Reading a nanobody's fit to a DUF1987 domain-containing protein

The surface that the binder covers is a mixed one. Loops supply most of it, two helices and the end of a strand supply the rest, and greasy patches, aromatic rings and polar groups sit close together. It belongs to a bacterial DUF1987 domain-containing protein, and the binder is a nanobody, which reaches its target mainly through three loops, CDR1, CDR2 and CDR3. Everything said here about structure or binding is calculated by computer; nothing has been measured.

The target's sequence: MEPIHREATTSTPTIHFDPVQHVLQISGESYPENAIAYYAPLIDALSTYLGEPAANLTIKLNVRYLNTSSVKSLMDIFDIADEAHRRGQTVEVYWYHDIDDDRSLQIAEEFSEDLTLPFHTEALSNGNTV
The nanobody we start from, our first reference: QVQLQESGGGLEQPGGSLRLSCATSGVNIRILGMGWYRQAPGKQRELVATFYGDDPAKYADFVEGRFTISRDNAKNTVYLQMNGLRPEDTAVYYCHARIAPEGSMVAYDYWGQGTQVTVSS

Backbone model:
């Protein structure tokens, strides 16, 4: 499976999907006008990747702002990951946030409310990047 | 509620100048970025000039140094100084703002109603 690399723009985040290292990283801000079209290649790749019973995945997010359609697209990604977790695959999420960012912790709780996979919130310290 | 108020469009001759302005109003908001887009008849809307956060201003290639975006943070207002106007600059110019309510990670895009710029000849 081919990796996905998308550089950030003023309206879209950095995305790095590495099926060899079993990691998906999404960082920055997401405001695509057409989030379905923007996220479809990533969602299709994840569905195919996690369709293999032995596939594992760590999802790492460091997002600052999202439009409403991006919120929906992230929820779709988490649902795909959670279905793989419920099938017995090792799939987990790390949600990174700035220290004392209550709004980030609240949206993380909303994303994770109906998920069964491990969903970790991690405070960033100086010099951290994801 | 957020409101964008545009002004400064009009009719000019080639080589002339116009200054567009767009004031943003609203309470308990964080302005993440502002800019100008334009749409000529039969064409898609295109970026003219923007700034986001503390990043330097970004301009479309067709601007060729003729336009300058600036801001007055005390008035929550952005300006587009348009010099060396050409007939191909004829379009409706839209103010754009990306704004999140204070305390929210969810941001929204707001657009003005547009102001017509016409360069005759």
């Amino acid at each position: 499976m081919e990796p996905i690399h998308r550089e950030a723009t003023t309206s879209t985040p950095t995305i790095h999907f590495d099926p060899v290292q079993h990691v998906l990283q999404i960082s920055g801000e997401s405001y695509p006008e057409n989030a379905i079209a923007y996220y479809a290649p990533l969602i299709d790749a994840l569905s195919t990747y996690l369709g293999e019973p032995a596939a594992n995945l760590t999802i790492k997010l460091n997002v600052r702002y999202l439009n409403t359609s991006s919120v929906k697209s992230l929820m779709d990604i988490f649902d795909i990951a959670d279905e793989a977790h419920r099938r017995g695959q090792t799939v987990e999420v790390y949600w990174y946030h700035d220290i004392d960012d209550d709004r980030s912790l609240q949206i993380a709780e909303e994303f994770s409310e109906d998920l069964t996979l491990p969903f970790h919130t991690e405070a960033l310290s100086n010099g951290n990047t994801v | 509620q957020v409101q964008l108020q545009e002004s400064g469009g009009g009719l000019e001759q080639p080589g002339g100048s116009l200054r567009l302005s767009c004031a943003t109003s609203g309470v308990n908001i964080r302005i993440l970025g502002m800019g100008w887009y334009r749409q000529a008849p039969g064409k898609q809307r295109e970026l003219v000039a923007t700034f986001y956060g503390d990043d330097p201003a970004k301009y479309a290639d067709f601007v060729e140094g003729r336009f300058t975006i600036s801001r007055d943070n005390a008035k929550n207002t952005v300006y587009l100084q348009m010099n060396g106007l050409r007939p191909e600059d004829t379009a409706v110019y839209y103010c754009h703002a990306r704004i999140a309510p204070e305390g929210s990670m969810v941001a929204y895009d707001y657009w003005g109603q547009g102001t017509q710029v016409t360069v005759s000849s």

Residues are numbered sequentially along each chain. In the starting model, the binder's CDR3 does most of the work. M105 sits against the target's V63, R64, R103, S104 and I107, while its backbone hydrogen-bonds with that of L66. R98 hydrogen-bonds to S11 and to the backbone of T10. From CDR1, L32 lies against the target's Y31 and Y65, and from CDR2, Y52 rests on T10. In each round we mutate the reference and ask what follows.

Round 1. What happens if Y52, in the binder's CDR2, becomes arginine, Y52->R?

Prediction: the mutant ranks worse, so the reference stands. Y52 packed against the target's T10, and R52 hardly meets it. The binder's R98 also loses its hydrogen bond to S11. A likely reason is that an aromatic ring is traded for a charge that finds no opposite charge here.

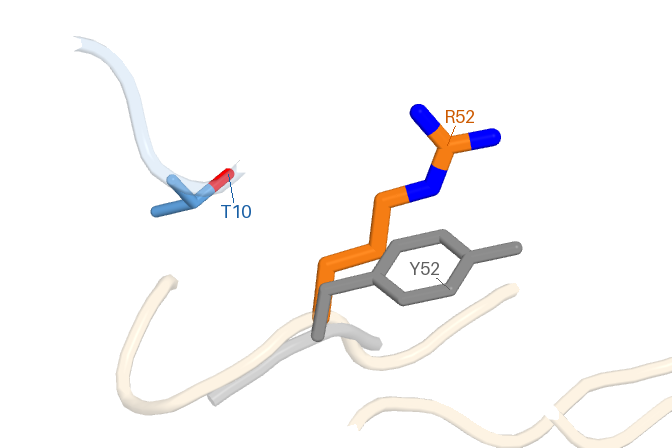
Y52->R, with the old side chain in gray, the new one in orange and the target's T10 in blue, the old binder laid onto the new pose. These views use one predicted model apiece and draw its polar contacts as dashes; the text follows the consensus of the predictions, so the two can differ.

Round 2. D109 lies near the end of CDR3. Does it matter if it becomes glutamate, D109->E?

Prediction: binding is essentially unchanged, and the reference keeps D109. The aspartate had no steady contact with the target, and the glutamate only brushes Y31. Elsewhere, the binder's R98 now packs against S11. The small effect is perhaps unsurprising, since both side chains are acidic and differ little in size.

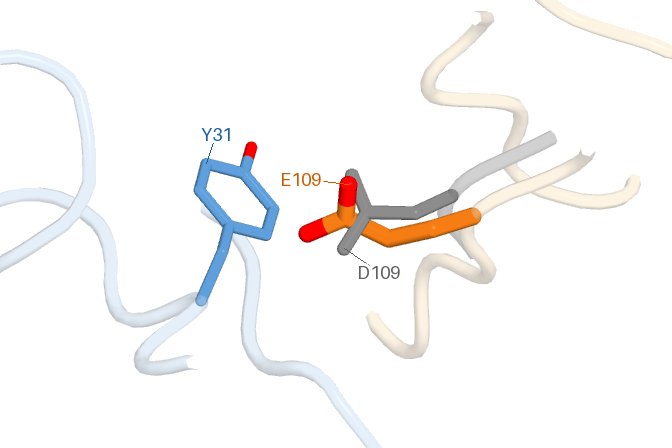
D109->E, drawn with the target's Y31.

Round 3. Now two mutations together: Y52->R again, this time with R98->E in CDR3. What does the pair do?

Prediction: the pair ranks better, and both mutations enter the reference. R52 now forms a salt bridge with the target's E33 and hydrogen-bonds to the backbone of Y31. R98 gives up its bonds to T10 and S11, and E98 makes only slight contact with Y31 and N67. Meanwhile the binder's R30 gains a salt bridge with E29, and D55 a hydrogen bond to T10. Opposite charges probably help, but R98->E is never tried alone, so the credit stays with the pair.

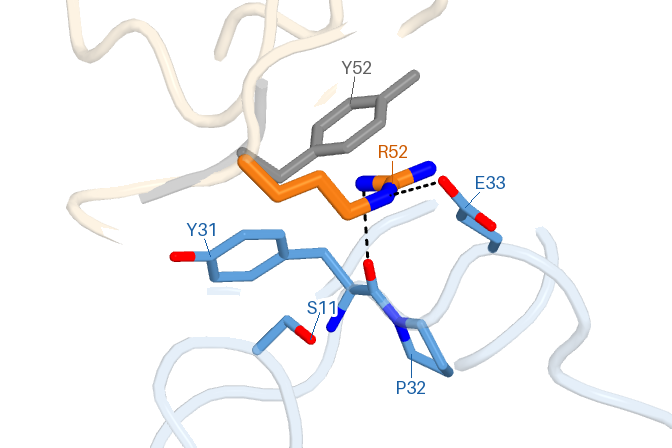
Y52->R, drawn with the target's S11, Y31, P32 and E33, the old binder laid onto the new pose.

Round 4. M105 sits in the middle of the CDR3 contact. Could a large aromatic side chain serve there, M105->W?

Prediction: this is computed to be strongly unfavorable, and M105 stays. The methionine touched V63, R64, R103, S104 and I107 on the target, but with tryptophan the model settles on no trustworthy placement, so there are no new contacts to read. The bulk of tryptophan may simply be too much for this spot.

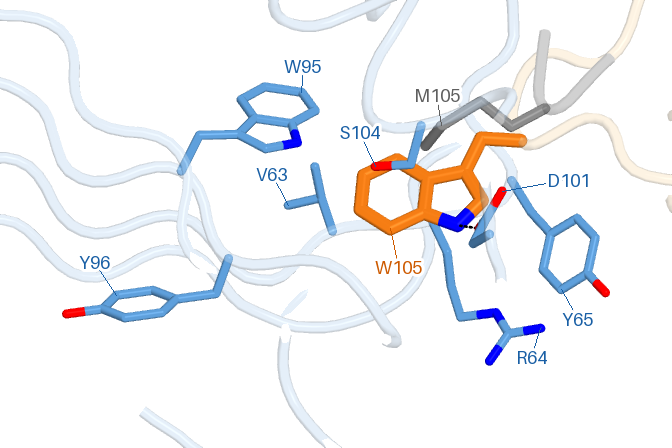
M105->W, drawn with target residues including V63, R64, Y65 and S104.

Round 5. What if L32 in CDR1 becomes tyrosine and D54 in CDR2 becomes glutamine, L32->Y with D54->Q?

Prediction: affinity falls sharply, and neither mutation is kept. L32 had lain against the target's Y31 and Y65, while D54 only grazed T10. The mutant's pose is too uncertain to show what replaces them. Losing a greasy contact at 32 is a plausible cause, but this round cannot separate the two mutations.

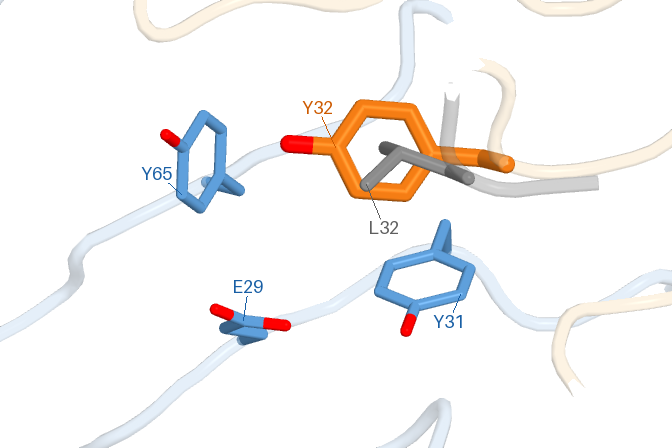
L32->Y, drawn with the target's E29, Y31 and Y65.

Round 6. Back to position 105, now with a compact, greasy side chain. How does M105->I fare?

Prediction: binding is improved, and I105 joins the reference. The isoleucine keeps R64, R103, S104 and I107, gives up V63 and picks up Y65. The backbone hydrogen bond with the target's L66 survives. It seems that a greasy side chain of moderate size suits this place.

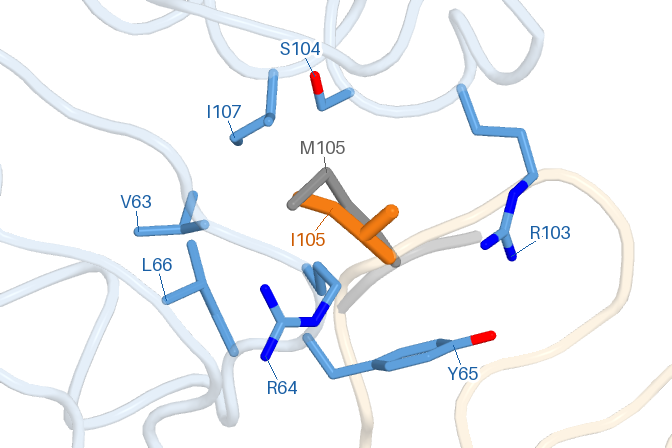
M105->I, drawn with the target's V63, R64, Y65, L66, R103, S104 and I107.

Round 7. Is any greasy residue good enough at position 32? Try L32->V.

Prediction: the mutant ranks much worse, and L32 remains. Leucine packed against the target's Y31 and Y65; with valine, the model cannot place the binder reliably. Valine is just as greasy in kind but smaller, so it may fill the space between binder and target less well.

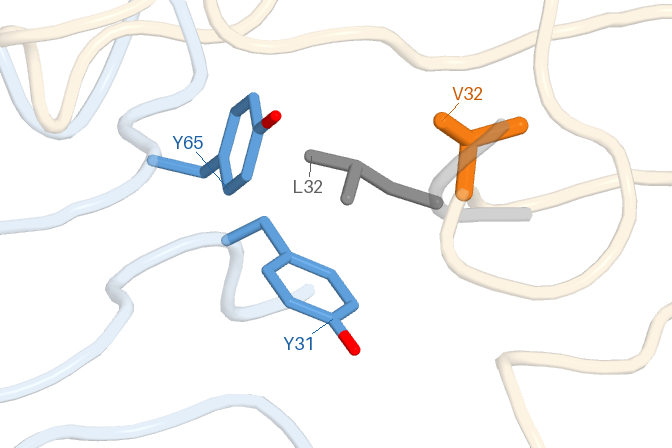
L32->V, drawn with the target's Y31 and Y65, the variant laid onto the earlier design's pose.

Round 8. G103, in CDR3, has no side chain to speak of. What does a long one do, G103->M?

Prediction: binding is greatly reduced, and the glycine stays. Glycine and methionine alike touch the target's R103 only lightly. The one listed loss is elsewhere, where the binder's D55 no longer packs against T10. These contacts do not account for so large a drop.

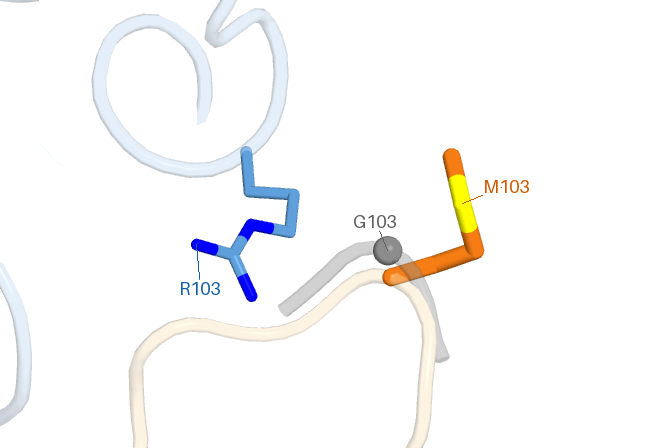
G103->M, drawn with the target's R103.

Round 9. V106 is the neighbor of I105 in CDR3. Can it be lengthened while staying greasy, V106->M?

Prediction: strongly unfavorable, so V106 is retained. The valine packs against V71 and I107, a greasy pair on the target's helices. No dependable pose emerges for the methionine. As greasiness is kept, the added length is the likelier problem.

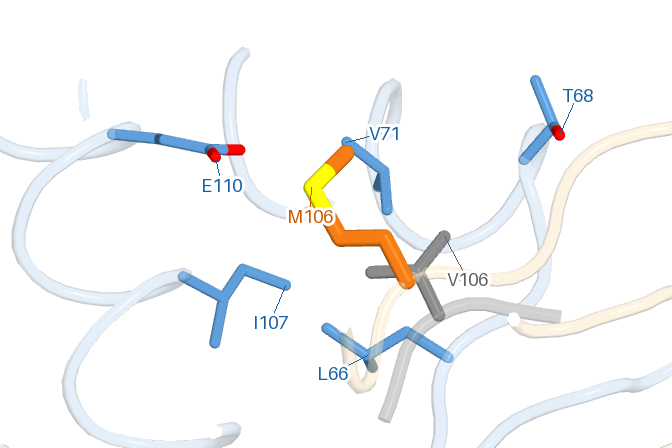
V106->M, drawn with the target's L66, T68, V71, I107 and E110.

Round 10. Does Y108, further along CDR3, need its ring? The mutation is Y108->T.

Prediction: affinity falls, though less steeply than in the round before, and the tyrosine stays. Y108 packed against the target's T68, which T108 scarcely reaches. The binder's D55 also loses both its hydrogen bond to T10 and its packing there. The smaller side chain, lacking a ring, probably covers less of the target.

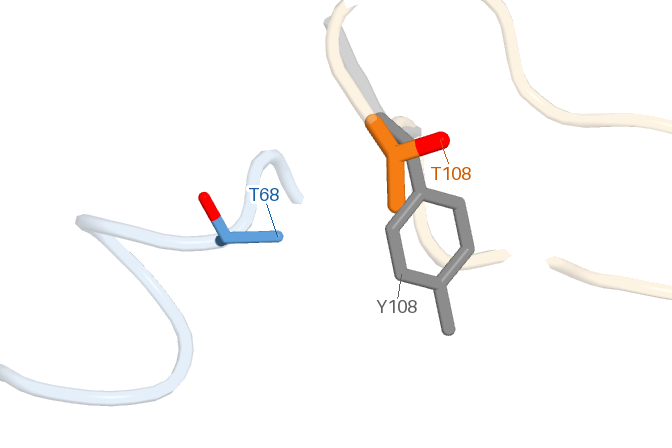
Y108->T, drawn with the target's T68.

Round 11. Position 32 once more, now with a polar side chain: what of L32->Q?

Prediction: the mutant ranks far below the reference, which keeps L32. The leucine's packing against the target's Y31 and Y65 has no readable successor, because the modelled pose is not reliable. Glutamine is close to leucine in size but polar, so the loss of greasy character is the natural suspect.

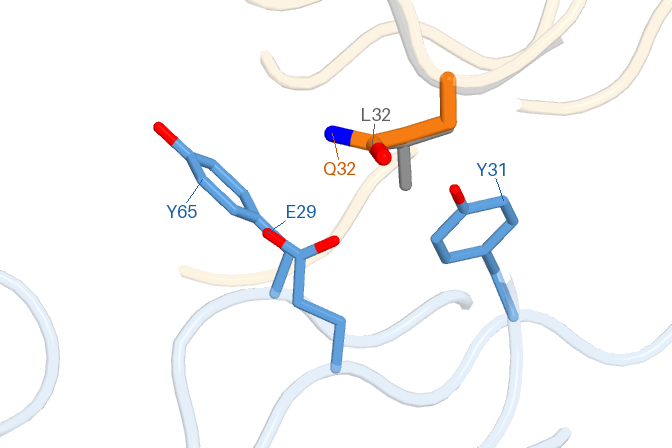
L32->Q, drawn with the target's E29, Y31 and Y65, the variant laid onto the earlier design's pose.

Round 12. And a polar side chain at 106, V106->Q?

Prediction: binding is again greatly reduced, and V106 holds its place. Valine's contacts with the target's V71 and I107 cannot be traced in the mutant, whose placement is unclear. Glutamine is both longer and polar, and either trait could sit badly beside two greasy residues.

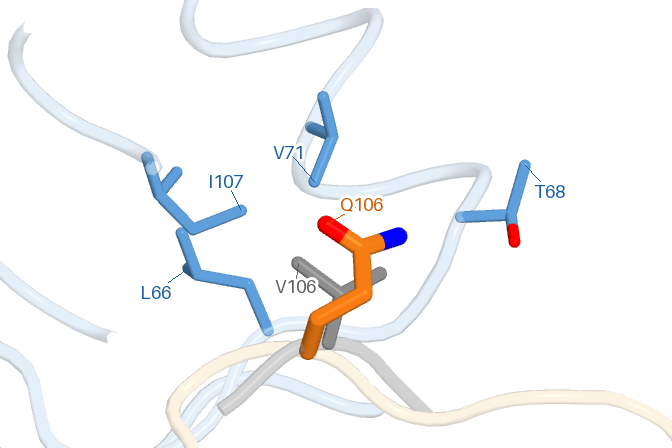
V106->Q, drawn with the target's L66, T68, V71 and I107.

Round 13. Two mutations again: K58->F in CDR2 and A107->N in CDR3. What should we expect?

Prediction: a large fall in affinity, with neither mutation carried forward. In the reference, K58 forms a salt bridge with the target's E33, and the backbone of A107 hydrogen-bonds with the backbones of L66 and T68. The mutant gives no pose firm enough to compare. Phenylalanine has no charge to offer E33, which may contribute, but the two changes are not separated.

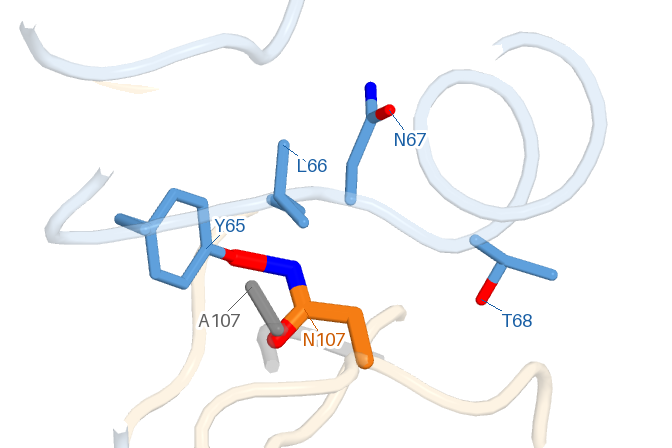
A107->N, drawn with the target's Y65, L66, N67 and T68.

Round 14. Suppose CDR2 gains another arginine while the acid in CDR3 is shortened, G53->R with E98->D. Is that a gain?

Prediction: the pair ranks much worse, and G53 and E98 stay. R53 does pack against the target's T10 and forms a salt bridge with E29, but the binder's R30 loses its own salt bridge with that same E29. D98 loses the faint touch E98 had on Y31 and N67. One arginine seems to replace another at E29, which adds little, yet the size of the drop remains unexplained and cannot be assigned to either mutation.

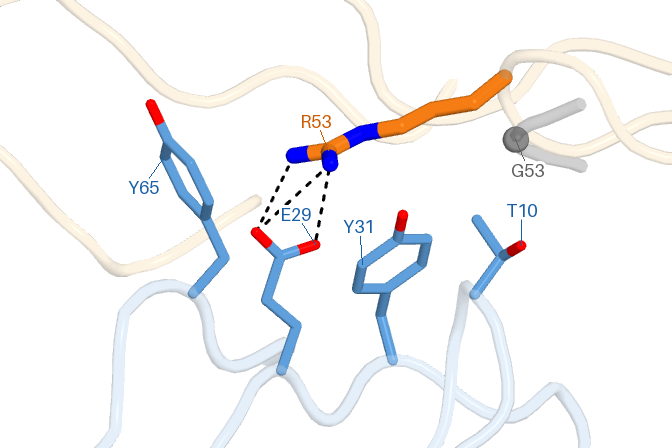
G53->R, drawn with the target's T10, E29, Y31 and Y65.

Round 15. G33 sits in CDR1, beside L32. What does the smallest of additions do, G33->A?

Prediction: the mutant ranks better, and A33 enters the reference. Neither glycine nor alanine has a steady contact with the target, and the binder's D55 even loses its packing against T10. The contacts therefore do not explain the gain; any benefit may lie within the binder itself.

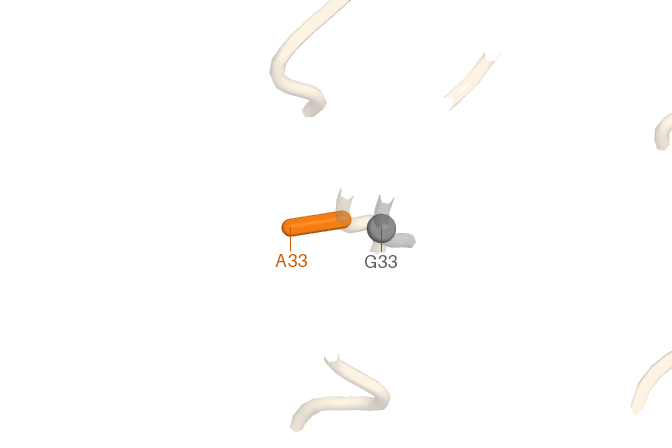
G33->A, with no target residue close enough to be drawn.

The overall best is therefore the reference after this round, carrying G33->A, Y52->R, R98->E and M105->I. It is computed to rank far better than the starting nanobody.

The best design's sequence: QVQLQESGGGLEQPGGSLRLSCATSGVNIRILAMGWYRQAPGKQRELVATFRGDDPAKYADFVEGRFTISRDNAKNTVYLQMNGLRPEDTAVYYCHAEIAPEGSIVAYDYWGQGTQVTVSS

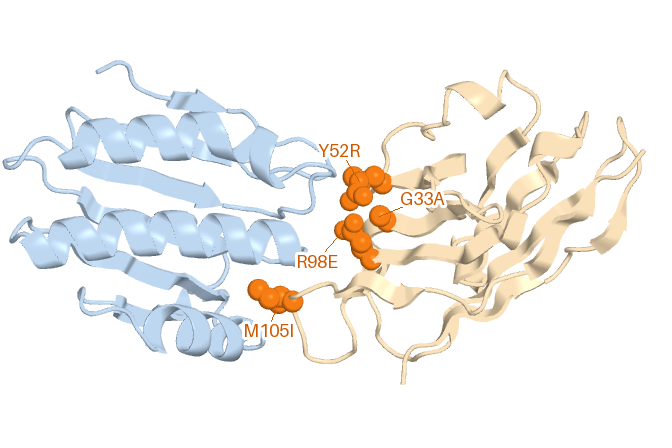
The whole final complex, target in pale blue and binder in pale orange, with the side chains that differ from the start as orange spheres.

What, then, does this target want from a binder? The predictions favor a greasy core. Position 32 wants leucine against the target's Y31 and Y65: valine and glutamine each fail there, and tyrosine fails in company with another mutation. Position 105 favors isoleucine over methionine, and tryptophan is to be avoided. Position 106 favors a short, greasy valine beside V71 and I107. At 108, tyrosine is preferred to threonine over T68.

Around this core, the predictions favor charges that answer the target's acids: R30 toward E29, K58 toward E33, and R52 near E33 and the backbone of Y31. R52 helps only when paired with E98, which hydrogen-bonds to N67 in the final model, and K58 was changed only alongside A107. Position 103 is best left as glycine rather than methionine, while 33 prefers alanine for reasons the contacts do not show. The general caution is to avoid extra bulk or polarity in the greasy core, and not to assume that a new salt bridge improves predicted binding.